# Editing an antibody against a Methylocystis copper-binding protein

The target, a copper-binding protein from Methylocystis: MKTYRRRQMTASIALAVGLAAGAVARDKERPVGEAEGVIRGVDAQEHKLMITHGPISGGIDMPAMTMAFQVAPSVDLSSLEKGQSVKFTVTRDDKGRYVVTAISRQK

The starting antibody's heavy and light variable domains: VH: EVQLVESGGGLVQPGGSLRLSCAASGFTFSSNGMHWVRQATGKGLEWVSGINSYGDTFYPDSVKGRFTISRENAKNSLYLQMNSLRAGDTAVYYCARNRLLKRRGEIGFDVWGQGTTVTVSS VL: DIQMTQSPSTLSASVGDRVTITCRASQSISKYLAWYQQKPGKAPKLLIYKASTLYSGVPSRFSGSGSGTEFTLTISSLQPDDFATYYCKQASSLYTFGQGTKVEIK

Here is the predicted structure of the unmutated complex.
Amino acid sequence: MKTYRRRQMTASIALAVGLAAGAVARDKERPVGEAEGVIRGVDAQEHKLMITHGPISGGIDMPAMTMAFQVAPSVDLSSLEKGQSVKFTVTRDDKGRYVVTAISRQK
Amino acid sequence: EVQLVESGGGLVQPGGSLRLSCAASGFTFSSNGMHWVRQATGKGLEWVSGINSYGDTFYPDSVKGRFTISRENAKNSLYLQMNSLRAGDTAVYYCARNRLLKRRGEIGFDVWGQGTTVTVSS
Amino acid sequence: DIQMTQSPSTLSASVGDRVTITCRASQSISKYLAWYQQKPGKAPKLLIYKASTLYSGVPSRFSGSGSGTEFTLTISSLQPDDFATYYCKQASSLYTFGQGTKVEIK
């Protein structure tokens, strides 16, 4: 895996209304991308996927490459295997990690 | 006017170092990925480094460990630190903006500077 | 690494000719292929991205096609401004340029 550096996205949180409204504004403004790729590895212990992916849409500024993704807890890894073609949704969290939030197999 | 201007090229001996700079204007620098592409005289284009808007860096094997790309968003500036230079690094070095649109995704290297020349010669 | 091979390396043509340049990838790159034009002493200019989409301001005589491993750039009626070197670039796994195709006046 290539070493990369992430710059944390600064989320602006409105203090007075910010528990709910700030959190909603952060989630609503968080970029969401789509990409296609091939599973290169499944790490159930770390809850990660290694994916060779194409360009990511939706304003996520990451070139096509092979990289590790965090995987949202709601995503079931047990059905995924090395070599599968997939389509997935990705976001960048407050810590600058790239997180797969939805994934499905492609024919 | 969208503009990129490279500087810092020159003559250097093998094993030496140089730092290239690229000054950007006319667009929101901090929102764009930036790249270095080189071209030896009479030869083709070679991508040699990239940095995304988040600060993640990317290199081909040919320069990995020798070149370091960086950016200073407050100064609208892109840099390439080149160490352990060798004759094969002799080229014109271009900086380029990688255009990314929210809906269409990555477009490509749509704005280029005019280049700065690096000559590595004993 | 994905290698990009262009053919021909050099092409002689006259104004008005239909010109076709081919770019082949060593593995599938889907449609993630761009074409660039470069004139001597100048930086490259983006012509086409995603194999077939014309970049803003590029004349309609330029067109691109292909997917997977084989791609073409076509100039339907060559103009004096089109004598240049053309490069393809893959964007499926970082970036790789082809070696270039020089279009010269016959």

All structures and binding outcomes here came from computer prediction, and none was measured experimentally. Residues are numbered sequentially along each chain, without an antibody numbering scheme.

The site centered on a target loop running from Gly54 to Ala64. Heavy Gly33, Asn52, Ser53 and Tyr54 hydrogen-bonded to target Asp61, while heavy Phe58 lay against target Met62, Pro63 and Met65. Light Tyr32 met target Pro55, and light Leu94 and Tyr95 met target Pro63.

## Heavy Tyr54Val + Asp56Arg

Heavy Tyr54Val + Asp56Arg, in CDR-H2, was predicted to be damaging. Tyr54 had touched target Asp61, Arg92 and Tyr98, but the shorter valine reached only Arg92. Arg56 exchanged a hydrogen bond to target Tyr98 for packing on Met62. Either loss could have mattered, and the starting design stayed.

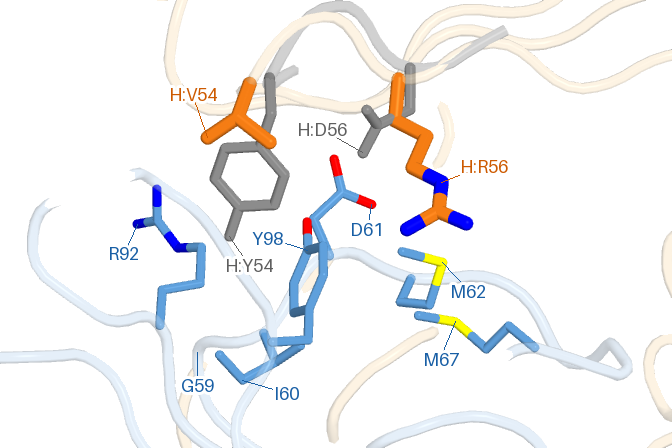
Heavy Tyr54Val + Asp56Arg near target Asp61, Arg92 and Tyr98, with old side chains gray, new ones orange and target residues blue. The close-ups each come from a single predicted structure, whose polar contacts are dashed; some don't hold up in repeat predictions, and the text doesn't count them.

## Heavy Leu100Pro + light Ser92Gly

The predicted effect of heavy Leu100Pro + light Ser92Gly was positive. In CDR-H3, Leu100 had rested on target Gly59 and Asp61, whereas proline met Ser57. Light position 92 only grazed the target either way.

The pose shifted, costing heavy Ser53 and Tyr54 contacts with target Asp61. In return, heavy Asp56 formed a salt bridge with target Arg92, heavy Leu101 a backbone hydrogen bond with Gly58, and heavy Arg104 a contact with Glu34. Proline may have restrained the loop usefully, though neither edit was tested alone. Both were carried forward.

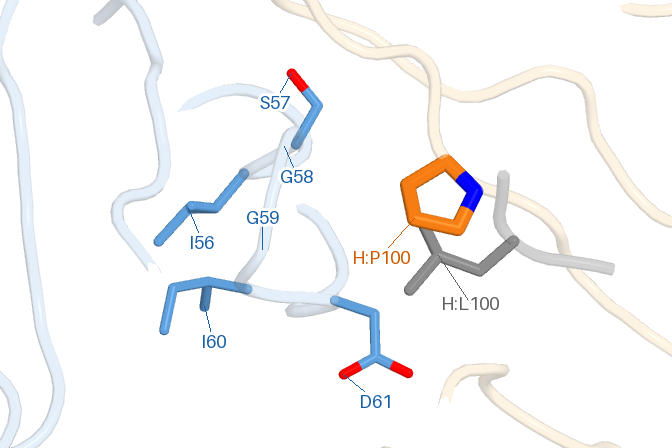
Heavy Leu100Pro near target Ser57, Gly59 and Asp61.

## Heavy Phe58Leu + Leu101Met

Heavy Phe58Leu + Leu101Met was predicted to destabilize the complex severely, and the variant could not be placed reliably. Phe58 had covered target Met62, Pro63 and Met65, a nonpolar patch that may need a broad, flat ring. Leu101 had bonded to target Gly58 through its backbone, so methionine's contribution was unclear. Neither edit was kept.

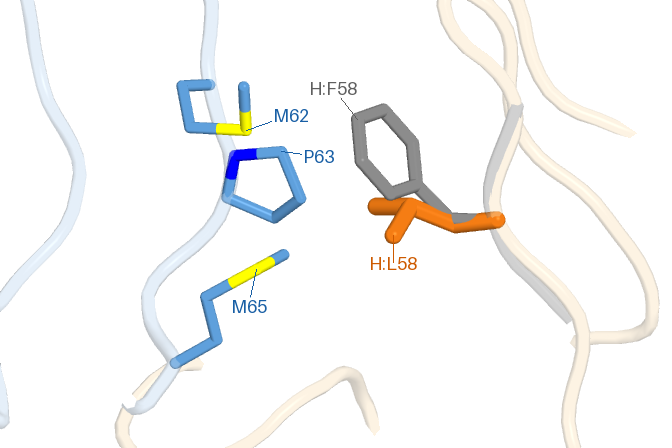
Heavy Phe58Leu, laid onto the earlier pose, near target Met62, Pro63 and Met65.

## Heavy Phe58Arg + Gly105Ser

Heavy Phe58Arg + Gly105Ser had a strongly negative predicted effect and was discarded, with no dependable pose emerging. Arginine's charge was probably a poor match for the methionine and proline patch. Serine also added a side chain in CDR-H3, where glycine had brushed target Pro55 and Ser57.

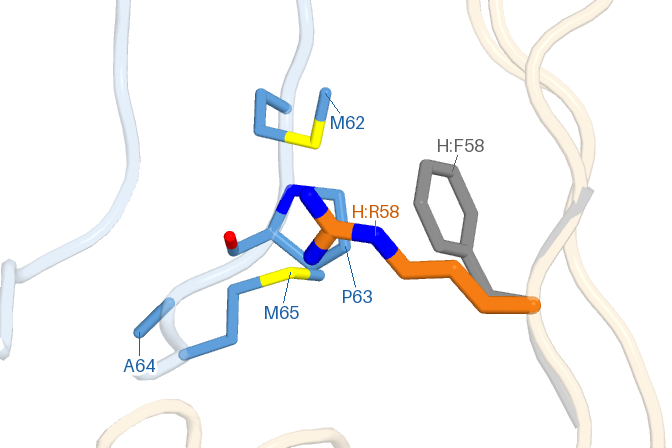
Heavy Phe58Arg, laid onto the earlier pose, near target Met62, Pro63 and Met65.

## Heavy Gly105Val + Glu106Met

Heavy Gly105Val + Glu106Met was predicted to be highly damaging. Val105 merely skimmed target Ser57, and Met106 lay on Ser57 and Asp61 instead of glutamate's partner, Pro55. In the shifted pose, heavy His35 and Asn98 reached target Asp61, but heavy Gly33 and Leu101 lost their backbone hydrogen bonds and Pro100 left target Ser57. The edits may have distorted CDR-H3, and both were dropped.

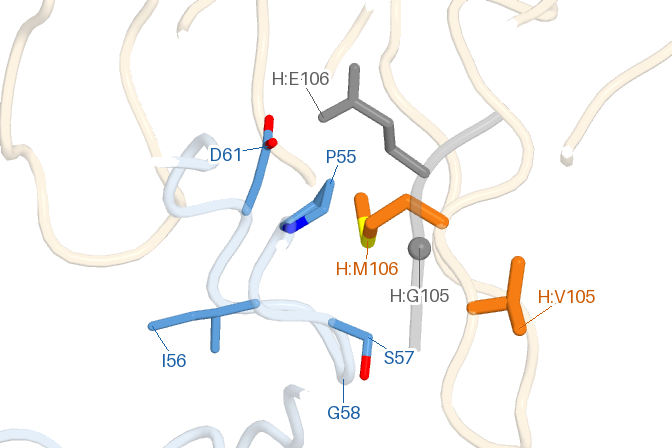
Heavy Gly105Val + Glu106Met near target Pro55, Ser57 and Asp61.

## Heavy Tyr54Phe

Heavy Tyr54Phe was predicted to be advantageous. In the best design so far, tyrosine had packed against target Pro31, Ile60 and Arg92 without a hydrogen bond, and phenylalanine kept all three contacts. Elsewhere, heavy Pro100 lost touch with target Ser57. The contacts did not explain the gain, but removing an unpaired hydroxyl plausibly suited this largely nonpolar spot. The edit was retained.

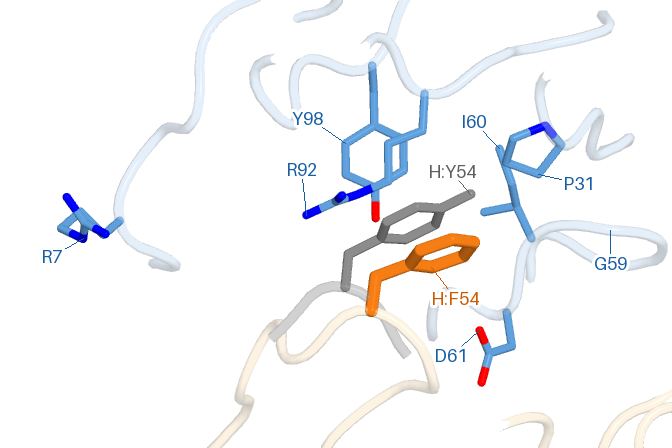
Heavy Tyr54Phe near target Pro31, Ile60 and Arg92.

## Heavy Phe58Leu + light Tyr32Val

For heavy Phe58Leu + light Tyr32Val, the predicted effect was sharply negative, and the binding pose became uncertain. Besides removing the ring over target Pro63, the variant removed a CDR-L1 tyrosine that had hydrogen-bonded to target Glu36 and packed on Glu36, Gly54 and Pro55. Valine is shorter and has no hydroxyl to make that bond. Both aromatics stayed.

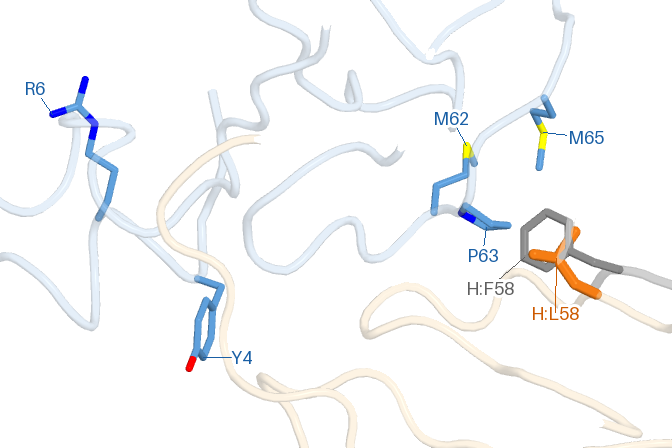
Heavy Phe58Leu near target Met62, Pro63 and Met65.

## Heavy Gly33Pro + Phe58Ser

Heavy Gly33Pro + Phe58Ser was predicted to destabilize the complex greatly, leaving no credible pose. In CDR-H1, Gly33 had made a backbone hydrogen bond to target Asp61, and proline lacks the amide hydrogen to donate one. Small, polar serine probably left the target's methionines uncovered. The pair was rejected.

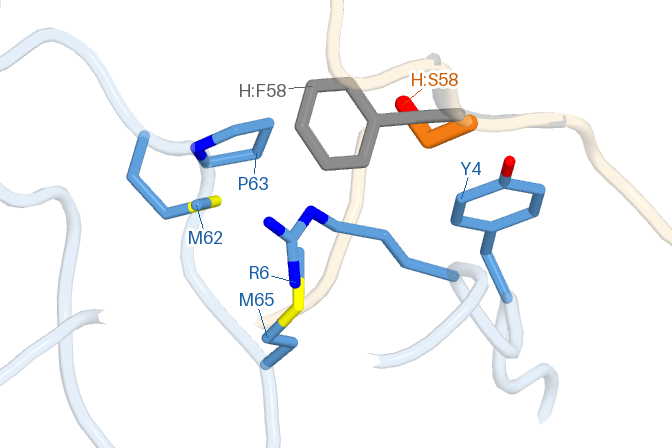
Heavy Phe58Ser, laid onto the earlier pose, near target Met62, Pro63 and Met65.

## Heavy Asn98His + Arg104Pro

Heavy Asn98His + Arg104Pro was predicted to stabilize the complex. Neither CDR-H3 residue had held a steady target contact in the best design so far. His98 now hydrogen-bonded to target Asp61, and Pro104 lightly touched Glu34 and Ser57. The pose moved, and heavy Ser53 gave up its bonds to Asp61. Histidine's longer reach or proline's stiffness might account for the gain. Both edits were carried forward.

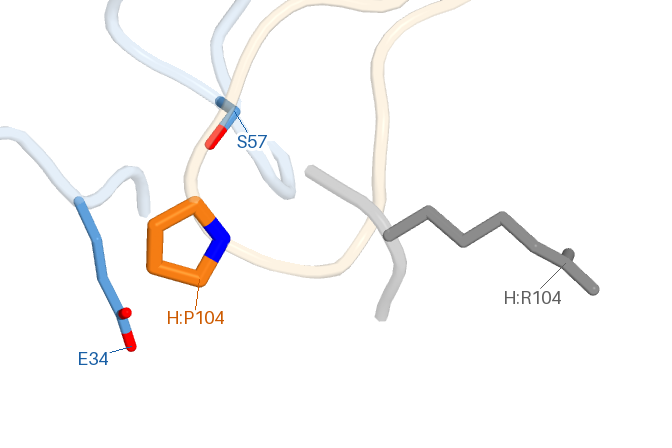
Heavy Arg104Pro near target Glu34 and Ser57, with the old binder laid onto the new pose.

## Light Leu94Val

Light Leu94Val, in CDR-L3, was predicted to be tolerated, with essentially no change. Like leucine, valine packed on target Pro63 and shared a backbone hydrogen bond with Ala64, suggesting that either nonpolar side chain sufficed. A pose shift brought heavy Pro104 against target Ala35, Glu36 and Lys87 without evident benefit. Leucine remained.

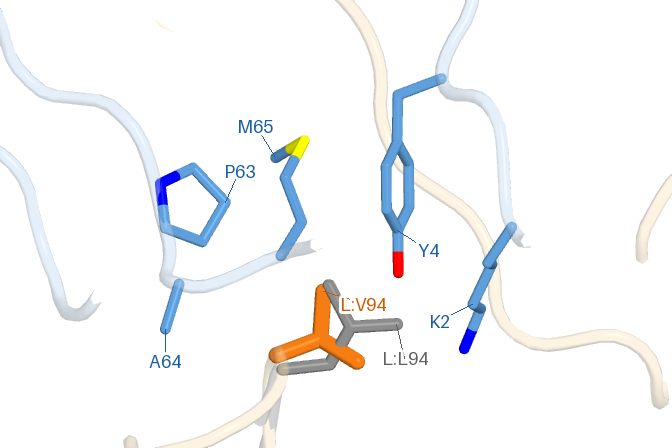
Light Leu94Val near target Pro63 and Ala64.

## Heavy Asp56Pro + Tyr59Pro

The predicted effect of heavy Asp56Pro + Tyr59Pro was very negative, and no trustworthy pose was found. Asp56 had packed on and hydrogen-bonded to target Tyr98, whereas Tyr59 had no consistent target contact. Two prolines flanking heavy Phe58 could also have bent the backbone that positioned its ring. Neither was adopted.

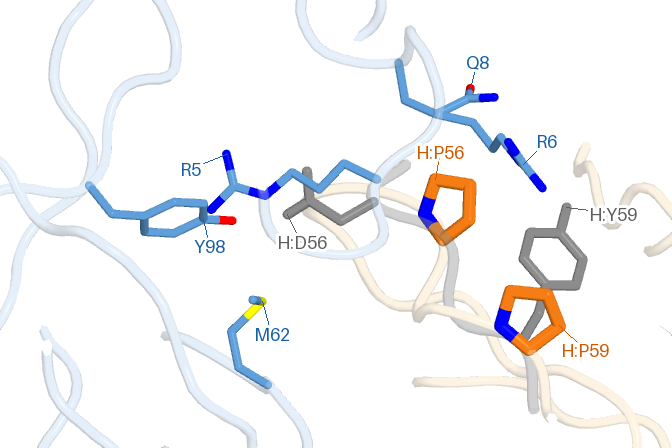
Heavy Asp56Pro + Tyr59Pro, laid onto the earlier pose, near target Met62 and Tyr98.

## Heavy Gly33Phe + Phe54Tyr

Heavy Gly33Phe + Phe54Tyr was predicted to be damaging. Gly33 had by then only grazed target Asp61, and its replacement packed on Pro63. Tyr54 kept target Ile60 and Arg92 and bonded to the Gly59 backbone, but lost Pro31.

As the pose shifted, heavy Ser53 regained its bonds to target Asp61 and heavy Leu101 met Ser57, while heavy His98 lost Asp61 and Glu106 lost Pro55. The new contacts apparently did not repay the losses, and the variant was set aside.

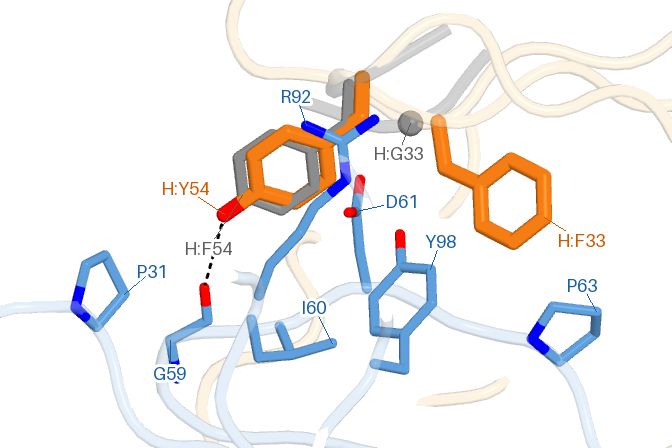
Heavy Gly33Phe + Phe54Tyr near target Pro31, Gly59, Asp61 and Pro63.

## Heavy Phe54Lys + Asp56Thr

Heavy Phe54Lys + Asp56Thr was predicted to destabilize the complex markedly, and its placement was unreliable. Lysine replaced the ring against target Pro31 and Ile60 with a positive charge that target Arg92 might repel. Threonine removed the carboxylate at the position that had bonded to target Tyr98. The best design so far stood.

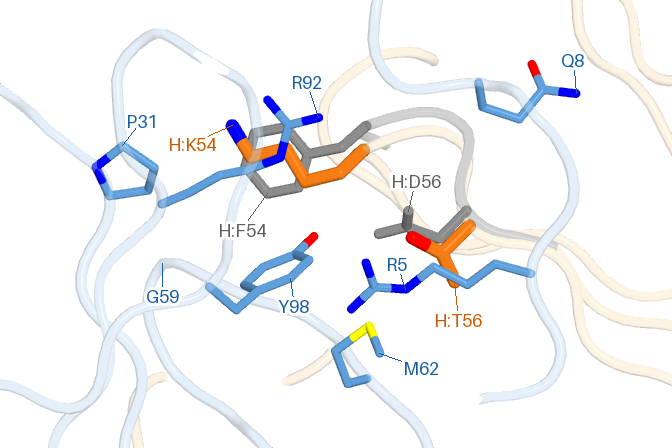
Heavy Phe54Lys + Asp56Thr, laid onto the earlier pose, near target Pro31, Arg92 and Tyr98.

## Heavy Leu101Phe

Heavy Leu101Phe alone was predicted to be severely damaging and gave no convincing pose. Leucine's contact had been a backbone hydrogen bond to target Gly58, which phenylalanine could in principle also make, so the contacts offered no explanation. The bulkier ring may have crowded the loop. Leucine was kept.

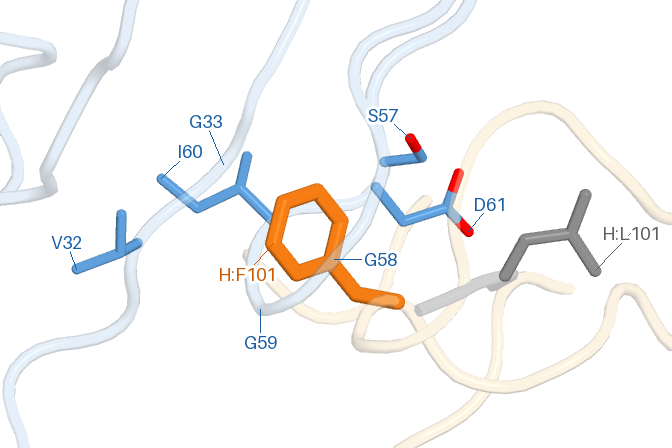
Heavy Leu101Phe, laid onto the earlier pose, near target Ser57, Gly58 and Gly59.

## Heavy Leu101Pro + Pro104Gly

Heavy Leu101Pro + Pro104Gly was predicted to be roughly neutral. Pro101 packed on target Ser57 in place of the bond to Gly58, while Gly104 brushed Ser57 but no longer Glu34. The pose shifted, and light Tyr32 lost its hydrogen bond to target Glu36. Neither bond therefore seemed indispensable in this variant, but the edits offered no gain and were not kept.

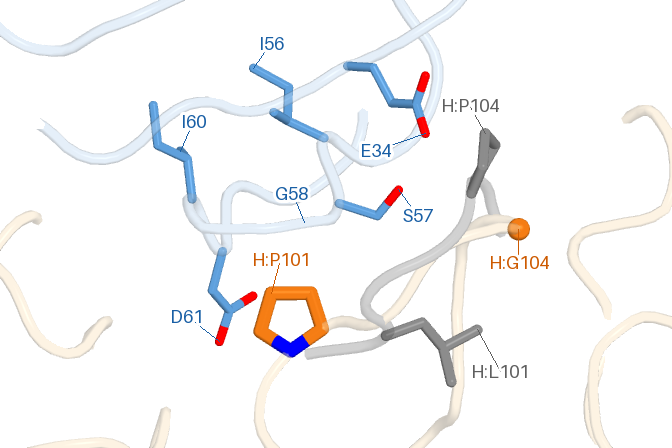
Heavy Leu101Pro + Pro104Gly near target Glu34, Ser57 and Gly58.

## What this target wants from a binder

The best design overall carried heavy Tyr54Phe + Asn98His + Leu100Pro + Arg104Pro and light Ser92Gly. It was predicted to be far more favorable than the start, with a confidently modelled interface.

Its sequence: VH: EVQLVESGGGLVQPGGSLRLSCAASGFTFSSNGMHWVRQATGKGLEWVSGINSFGDTFYPDSVKGRFTISRENAKNSLYLQMNSLRAGDTAVYYCARHRPLKRPGEIGFDVWGQGTTVTVSS VL: DIQMTQSPSTLSASVGDRVTITCRASQSISKYLAWYQQKPGKAPKLLIYKASTLYSGVPSRFSGSGSGTEFTLTISSLQPDDFATYYCKQAGSLYTFGQGTKVEIK

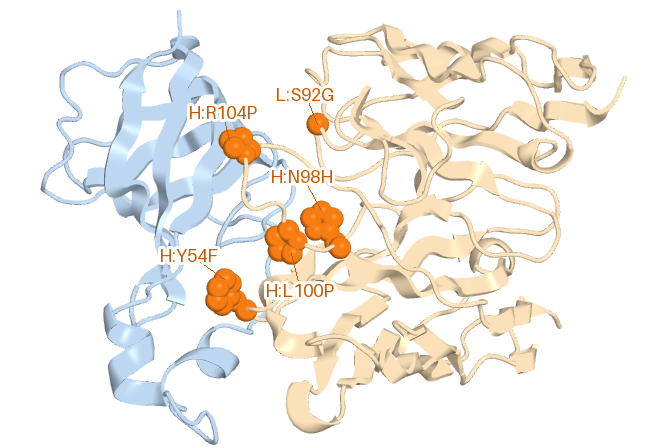
The final complex, with the target pale blue, the binder pale orange and side chains that differ from the start as orange spheres.

The predictions favored rings over the target's nonpolar patches: heavy Phe54 on Pro31, Ile60 and Arg92, heavy Phe58 on Met62, Pro63 and Met65, and light Tyr32 and Tyr95 on Pro55 and Pro63, respectively. Light position 94 accepted leucine or valine. Polar partners completed the interface, with heavy Asn52 and His98 bonding to target Asp61 and heavy Asp56 to target Tyr98. In CDR-H3, heavy Pro100 and Glu106 packed on target Asp61 and Pro55, while backbone bonds from heavy Leu101 and Arg103 held target Gly58 and Ser57.

The predictions disfavored phenylalanine at heavy 101 and preferred phenylalanine to tyrosine at heavy 54, both shown by single edits. Every variant replacing heavy Gly33, Asp56, Phe58 or Gly105 also fared worse, though always with a second edit present. Those residues appeared safest left alone, especially the ring at heavy 58.